The starting design is a 122-residue nanobody that meets its target, a plasmid stabilization system protein from Calycomorphotria hydatis, through its CDR3 loop.

Target sequence: MGRVRWTSAARQDLVDTLRYLAKENEQAARNFVNRLELKESIYTHQPDMGSFFPGLTDEIRYFVVSGYVVLYVTENDGIAIIRLVHGSRDIASLLS

Starting nanobody: QVQLQESGGGLVQAGDSLRLSCTTSGSISSFGAIGWFRQAPGEEREFGASINSGGSTYYADSVKGRFTISRDNAKNTVYLQMNSLKAEDTAVYYCAASELRIRYSIRLFHYWGQGTQVTVSS

Predicted complex (target, then binder):
């Protein structure tokens, strides 16, 4: 059975994202959570499906939820989500 | 807090062996990966070797076959056995650790020691 972990930074990113979405539309925040959970399940069971992000190490992969990039690393029994950021941001600088 | 302390550096002759130690302030089993990076004068810090929580080891091509990384969980210590040393191995060697089960990516190692100098004379 696959496992998903969230780093402290990724958990804070999720909180910030949900607050942003809920300010305009609570249904958007709920939809985001639902989509995120579905993708978590897929990538936790098939970690190699995620793409490599340009400019980052080949140990980091990603998938997209509603315009947000979810960065993760593969672990023995699933994935560890390390950041969740809007796709317009300079993602490489966030990891330095 | 997490502390990493390197030891075992020094001045040796080409062809010699040297063993570095990295002692952690907590249990080494709590880290996903621990490893060694090195920085020669005027160069960027580069990956040397790492060992993950499952015991898998990884090496840079420049040291593979000459260096061996190992760990002793009871002593909370990771070792780097460096054989057949060359002048090119002269560098400050840093112990580094991550909570993630990663292999070699420097940006994913978040805990760092102060470094120990290794100098290989010809």
């Amino acid at each position: 059975m696959g496992r998903v972990r969230w780093t402290s930074a990724a958990r804070q990113d999720l909180v910030d994202t949900l607050r942003y979405l809920a300010k305009e539309n609570e249904q958007a925040a709920r939809n985001f959570v639902n989509r995120l959970e579905l993708k978590e399940s897929i990538y936790t069971h098939q970690p190699d499906m995620g793409s490599f992000f340009p400019g980052l190490t080949d140990e980091i992969r990603y998938f997209v939820v509603s315009g947000y990039v979810v960065l993760y690393v593969t672990e023995n029994d699933g994935i560890a989500i390390i950041r969740l950021v809007h796709g317009s941001r300079d993602i490489a600088s966030l990891l330095s | 807090q997490v502390q990493l302390q390197e030891s075992g550096g020094g001045l040796v002759q080409a062809g010699d062996s040297l063993r570095l130690s990295c002692t952690t302030s907590g249990s080494i089993s709590s880290f996903g990966a621990i490893g060694w990076f090195r920085q020669a004068p005027g160069e960027e810090r580069e990956f040397g070797a790492s060992i993950n929580s499952g015991g898998s080891t990884y090496y840079a091509d420049s040291v593979k076959g000459r260096f061996t990384i190992s760990r002793d969980n009871a002593k909370n210590t990771v070792y780097l056995q460096m054989n057949s040393l060359k002048a090119e191995d002269t560098a400050v060697y840093y112990c580094a650790a991550s909570e993630l089960r990663i292999r070699y990516s420097i940006r994913l190692f978040h805990y760092w020691g102060q470094g120990t100098q290794v100098t290989v004379s010809s």

All structures and changes in binding described here come from a computational model's assessment of predicted interfaces, and none is measured. Residues are numbered sequentially along each chain, without an antibody numbering scheme.

The interface has a polar part and a nonpolar part. Binder residues Arg103, Tyr104 and Ser105 hydrogen-bond to an acidic target loop containing Thr57, Asp58 and Glu59. The binder's Leu100 rests on the target's strand residues Val73 and Ile82, and its Leu108 on target Ile60. Binder Arg101 reaches a second target loop at Glu75, while binder Arg107 lies against the target's C-terminal end. Each round mutates the template, meaning the best design so far.

## Round 1: R101W

Binder Arg101, which has a backbone hydrogen bond to target Glu75, becomes tryptophan. Predicted binding is essentially unchanged, and the template stays as it is. The indole lies against target Glu75 and Asn76, but this added contact apparently brings no net benefit.

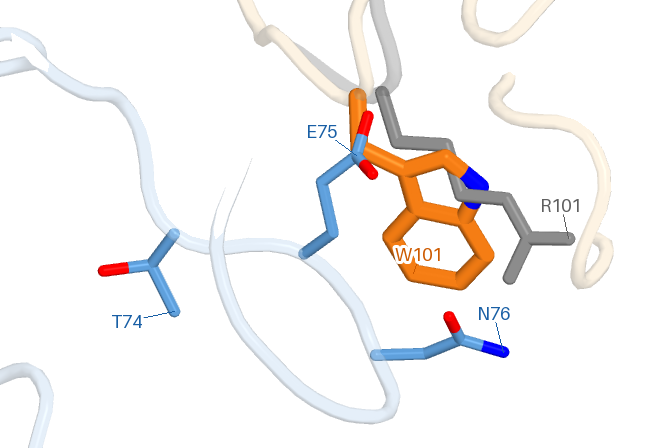
R101W is shown near target Thr74, Glu75 and Asn76, with the old side chain in gray, the new one in orange and target residues in blue. Each close-up shows one of several predicted models, with close polar atoms joined by dashes; the description keeps to bonds found in a majority of the models.

## Round 2: L100F

Phenylalanine replaces binder Leu100, which sits on target Val73 and Ile82. The mutation is computed to be unfavorable and is dropped. The ring keeps both partners and also reaches target Thr7 and Ala80, so lost contacts do not explain the result. A larger, more rigid side chain may keep the rest of CDR3 from settling.

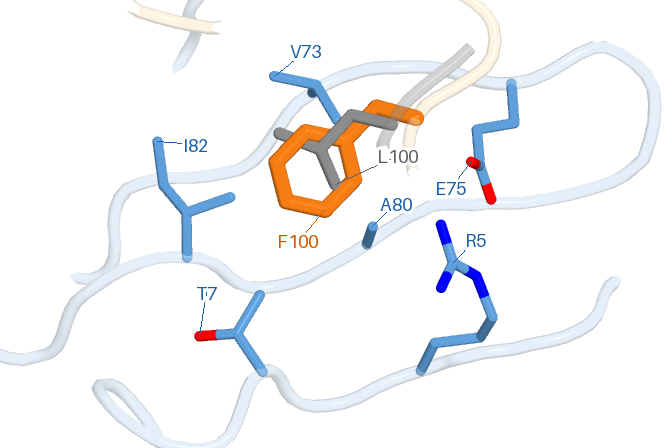
L100F is shown among target Arg5, Thr7, Val73, Glu75, Ala80 and Ile82.

## Round 3: S105K

Binder Ser105 nestles against target Thr57 and hydrogen-bonds to both Thr57 and Glu59, with a backbone bond to Glu59 as well. With lysine in its place, the nanobody is predicted to bind far more weakly, so serine stays. The model cannot place the variant reliably. A positive charge might seem suited to an acidic loop, but lysine's long chain probably cannot reproduce the close bonds of a small hydroxyl.

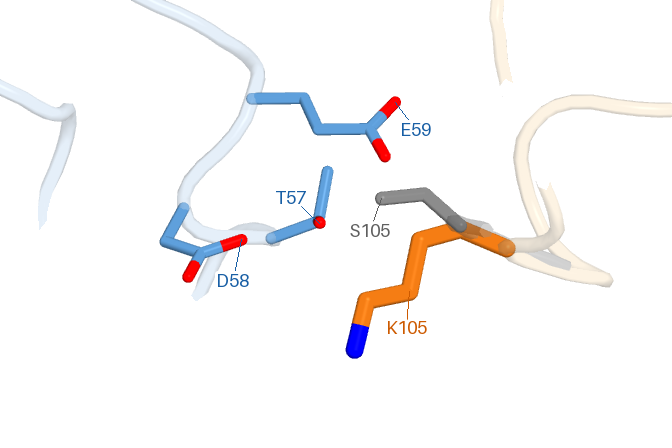
S105K is shown beside target Thr57, Asp58 and Glu59.

## Round 4: S105R

The same serine, bonded to target Thr57 and Glu59, now becomes arginine. The calculation strongly disfavors this, and the template is unchanged. No trustworthy binding geometry emerges. Arginine is a good hydrogen-bond donor, which suggests that the difficulty lies in fitting it into the space.

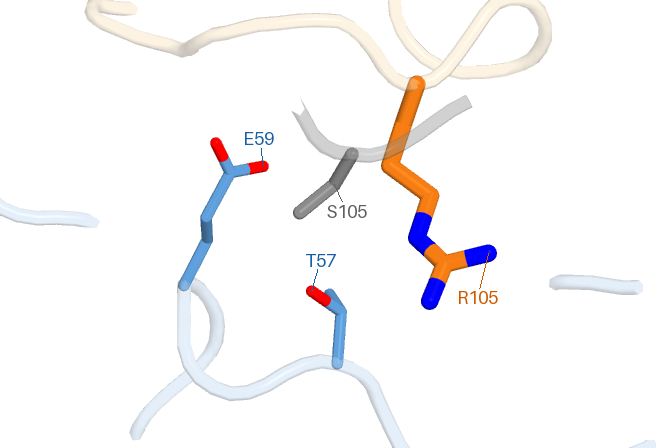
S105R is shown with target Thr57 and Glu59.

## Round 5: R107T

Binder Arg107, which leans on target Leu95 and Ser96, is shortened to threonine. The mutation is predicted to stabilize the complex and enters the template. Thr107 only grazes target Thr57 and Leu95, while binder Ile102 gains contact with target Val73. Removing a long, charged side chain may let CDR3 sit more closely on the nonpolar surface. A residue that touches the target is not necessarily helping.

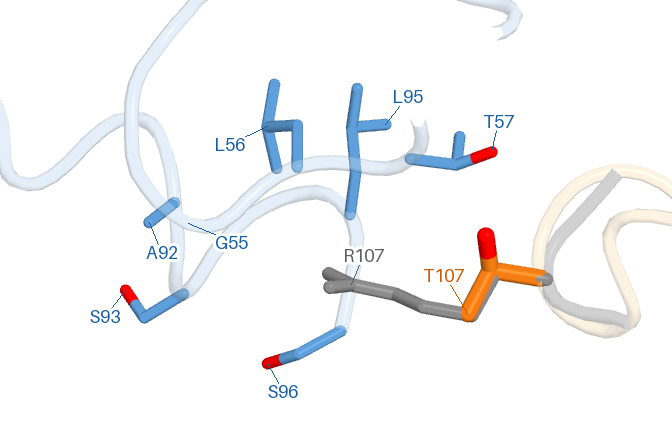
R107T is shown with nearby target residues, including Thr57, Leu95 and Ser96.

## Round 6: L108H

Histidine takes the place of binder Leu108, which packs against target Ile60. This is computed to be highly unfavorable, and leucine is retained. The variant's placement is too uncertain to assign contacts. A flat, polar imidazole is probably a poor partner for isoleucine's branched hydrocarbon.

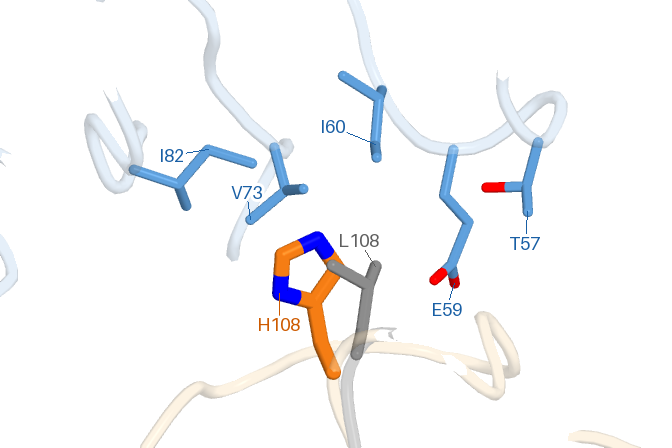
L108H is shown among target Thr57, Glu59, Ile60, Val73 and Ile82.

## Round 7: L108Q

Binder Leu108, still on target Ile60, is changed to glutamine. Much weaker binding is predicted, and the mutation is set aside. Again the model finds no dependable arrangement. Glutamine is flexible and near leucine in size, so the likely cost is burying a polar amide against a nonpolar surface.

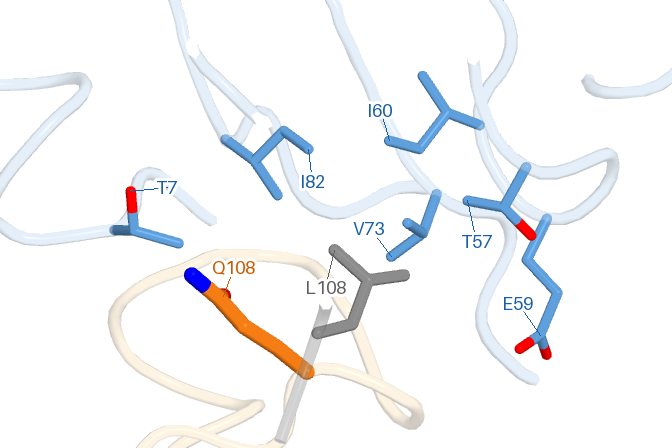
L108Q is laid onto the template's pose, near target residues including Ile60, Val73 and Ile82.

## Round 8: R103N

Binder Arg103 lies along target Glu59, forming a salt bridge and a backbone hydrogen bond with it. Substituting asparagine is predicted to destabilize the complex greatly, so arginine remains. There is no reliable structure to inspect, but a short, neutral amide would plausibly lose both the packing and the charge attraction.

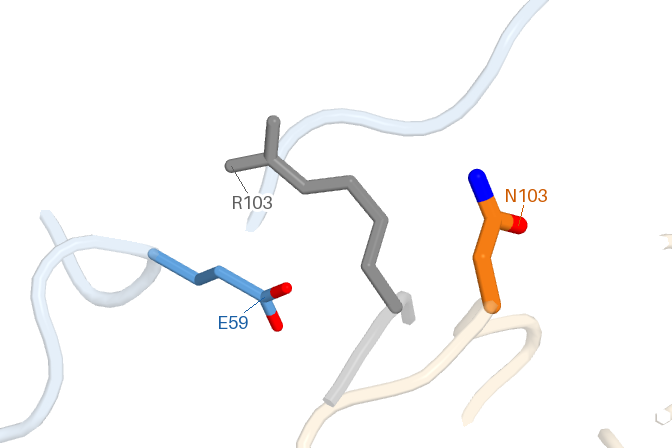
R103N is shown beside target Glu59.

## Round 9: I102L

Binder Ile102, in contact with target Glu59 and Val73, becomes its isomer leucine. The swap is disfavored by the calculation and is not kept. Leucine only brushes those two residues. Since size and hydrophobicity hardly change, the position of the branch probably decides the fit.

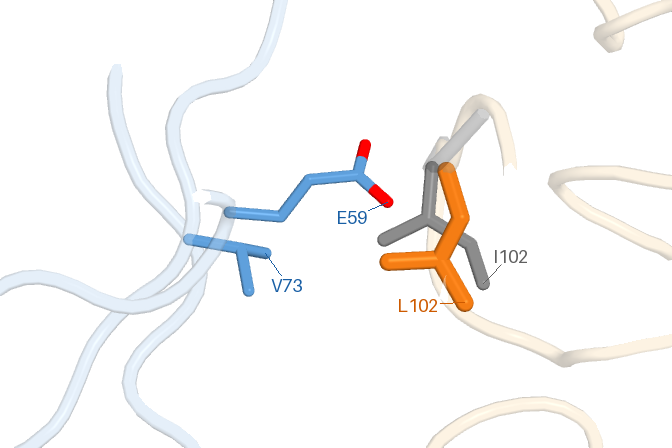
I102L is shown with target Glu59 and Val73.

## Round 10: R103K

Lysine replaces binder Arg103, the salt-bridge partner of target Glu59. The change is computed to be about neutral, and the template keeps arginine. Lysine preserves the backbone bond and the packing on Glu59, though not the salt bridge. A long, positive side chain may therefore be enough without a close ion pair.

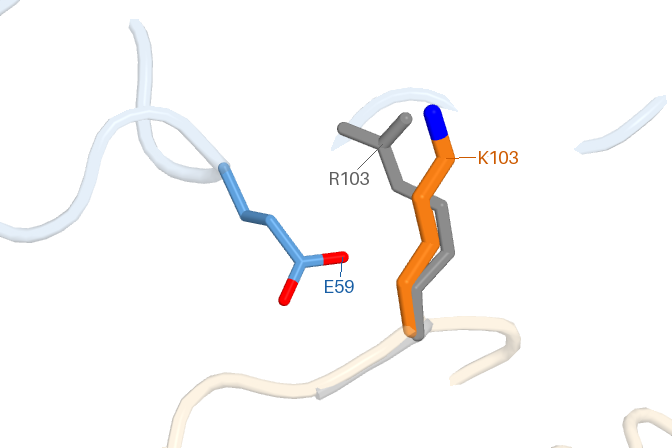
R103K is shown next to target Glu59.

## Round 11: R103E

The charge facing target Glu59 is reversed as binder Arg103 becomes glutamate. This variant is predicted to bind far more weakly and is discarded. It has no well-defined position on the target. Repulsion from the target's Glu59 and neighboring Asp58 is a reasonable explanation.

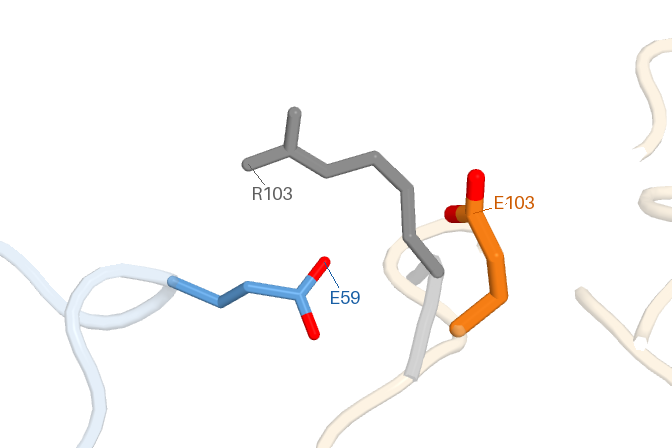
R103E is overlaid on the template's pose beside target Glu59.

## Round 12: Y104W

Binder Tyr104 hydrogen-bonds to target Asp58 and rests on Glu59, to which it also makes a backbone bond. Tryptophan here is computed to be unfavorable, so tyrosine stays. The new residue maintains the Glu59 contacts but loses the bond to Asp58, pointing to a useful role for tyrosine's hydroxyl.

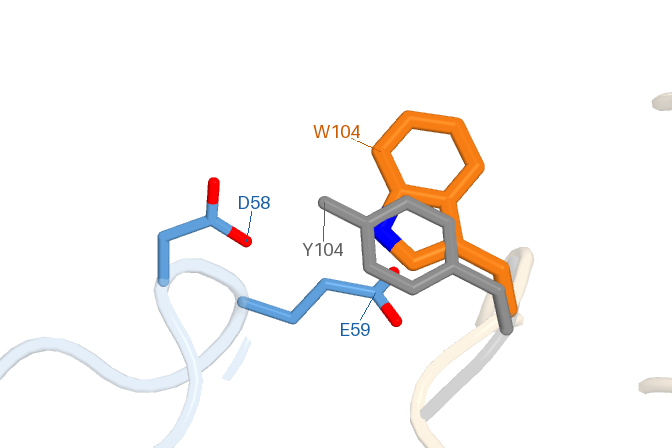
Y104W is shown with target Asp58 and Glu59.

## Round 13: R103Y

Binder Arg103, stretched along target Glu59, is exchanged for tyrosine. The calculation heavily disfavors the mutation, leaving the template intact. No convincing docked structure results. Bulk alone seems unable to stand in for a flexible chain with a positive tip.

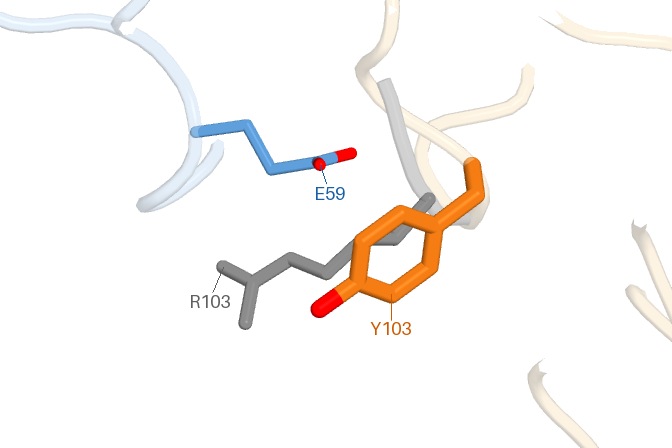
R103Y is placed on the template's pose next to target Glu59.

## Round 14: Y104R

Arginine is put in place of binder Tyr104, which contacts target Asp58 and Glu59. A large destabilization of the complex is predicted, and the change is rejected. At this position only the backbone bond to Glu59 survives, and binder Leu100 also loses its contact with target Val73. The aromatic ring may help seat the whole loop in a way that complementary charge cannot.

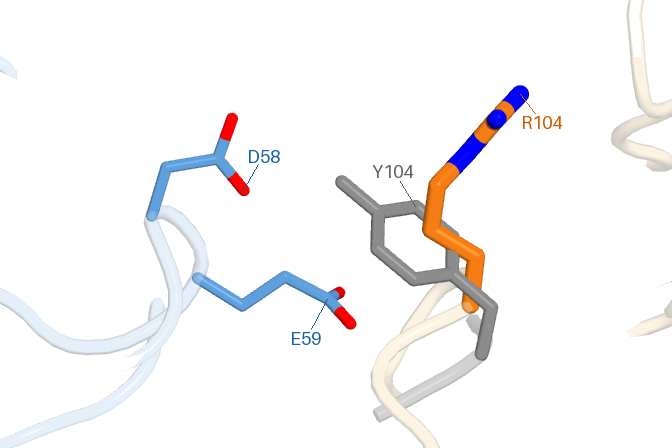
Y104R is shown near target Asp58 and Glu59.

## Round 15: S105L

Binder Ser105, with its hydrogen bonds to target Thr57 and Glu59, becomes leucine. The result is computed to be very unfavorable, and serine is kept. The model is unsure where this variant sits. Leucine is uncharged, yet like lysine and arginine it adds bulk and removes the hydroxyl, and either effect could account for all three outcomes.

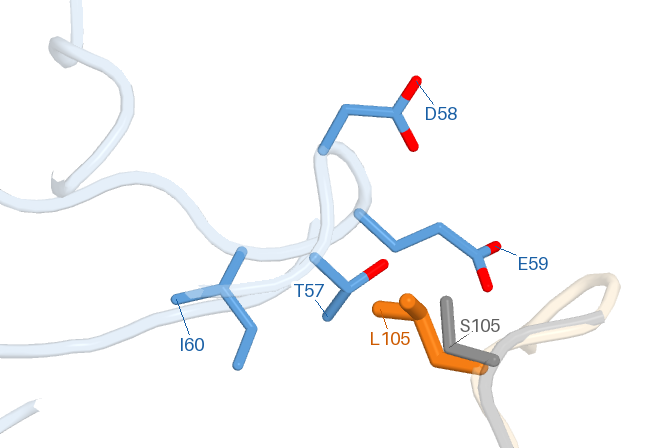
S105L is laid onto the template's pose among target Thr57, Asp58, Glu59 and Ile60.

## Round 16: R101Q

In the current template, binder Arg101 both packs against target Glu75 and makes a backbone bond to it. With glutamine there, the nanobody is predicted to bind much more tightly, and R101Q joins R107T in the template.

Gln101 keeps the Glu75 contacts, lies against target Asn76 and hydrogen-bonds to that residue's backbone. Binder Leu108 also gains contact with target Thr57. Tryptophan touched Asn76 without benefit, so the new hydrogen bond is a likelier source of the gain than the packing at this position.

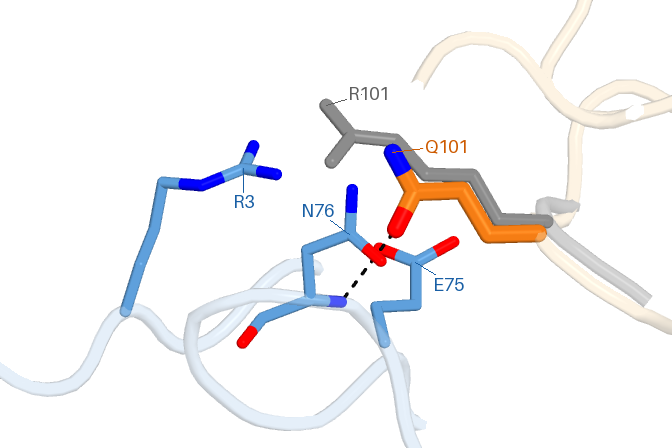
R101Q is shown with target Arg3, Glu75 and Asn76.

## Round 17: R103S

Serine replaces binder Arg103, which in this template retains its packing and backbone bond with target Glu59 but no longer forms the salt bridge. The mutation is strongly disfavored by the calculation and goes no further. Its contacts cannot be assigned with confidence. As with asparagine, the loss of length and positive charge is the probable cause.

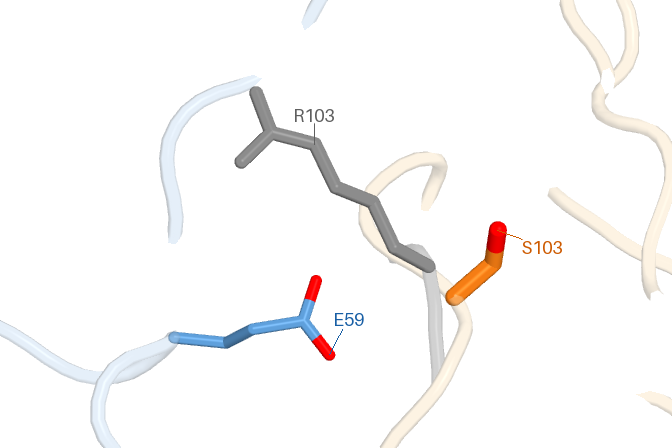
R103S is superimposed on the template's pose beside target Glu59.

## Round 18: L100A

Binder Leu100, resting on target Val73 and Ile82, is trimmed to alanine. This is computed to be favorable and is carried forward.

Ala100 makes only glancing contact with the surrounding target surface. Its binder neighbor Glu99, however, now packs against target Thr7 and hydrogen-bonds to the side chain and backbone of Ser8, in a target helix. In exchange, binder Gln101 loses its packing on target Asn76, and binder Ile102 its packing on target Glu59. Taken with the phenylalanine result, this suggests that less bulk at position 100 lets the loop shift toward new partners.

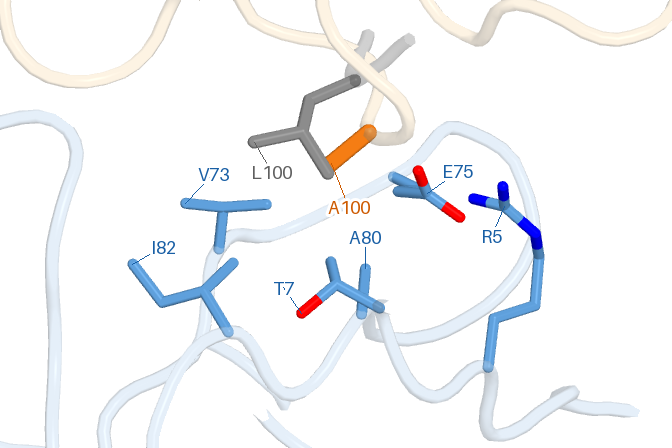
L100A is shown among target Arg5, Thr7, Val73, Glu75, Ala80 and Ile82.

## The resulting design

The best design overall carries L100A, R101Q and R107T. It is predicted to bind much more tightly than the starting nanobody, and its interface is modeled with confidence.

Final nanobody: QVQLQESGGGLVQAGDSLRLSCTTSGSISSFGAIGWFRQAPGEEREFGASINSGGSTYYADSVKGRFTISRDNAKNTVYLQMNSLKAEDTAVYYCAASEAQIRYSITLFHYWGQGTQVTVSS

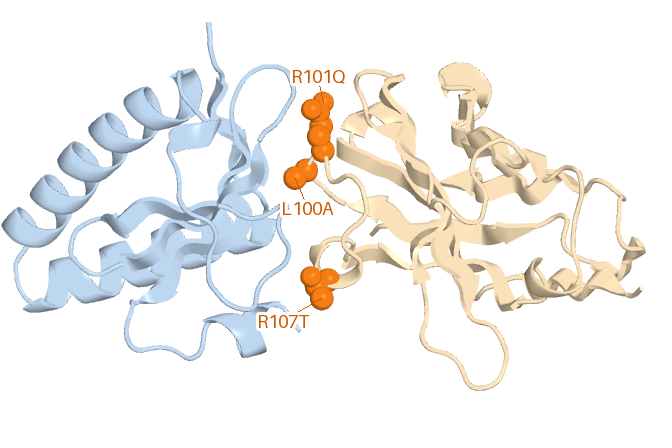
The whole final complex is shown with the target in pale blue, the binder in pale orange and the side chains that differ from the start as orange spheres.

## What this target wants from a binder

Against the target's acidic loop from Thr57 to Glu59, the predictions favor a long, positive side chain at binder position 103, tyrosine with its ring and hydroxyl at 104, and the small hydroxyl of serine at 105. For the target's nonpolar Val73 and Ile60, they favor isoleucine at binder position 102 and leucine at 108, respectively.

Around this core, they favor well-placed hydrogen bonds: binder Gln101 to the backbone of target Asn76, and binder Glu99 to target Ser8, although Glu99 itself is never varied. Smaller residues at binder positions 100 and 107 are preferred, probably because they let neighboring residues engage.

The predictions argue against extra bulk at binder positions 100 and 105, altered branching at 102, short, aromatic or acidic residues at 103, and polar residues at 108. They also discourage adding positive charge at 104 or 105 simply because the target loop is acidic, since shape and hydrogen-bond geometry appear to matter more there.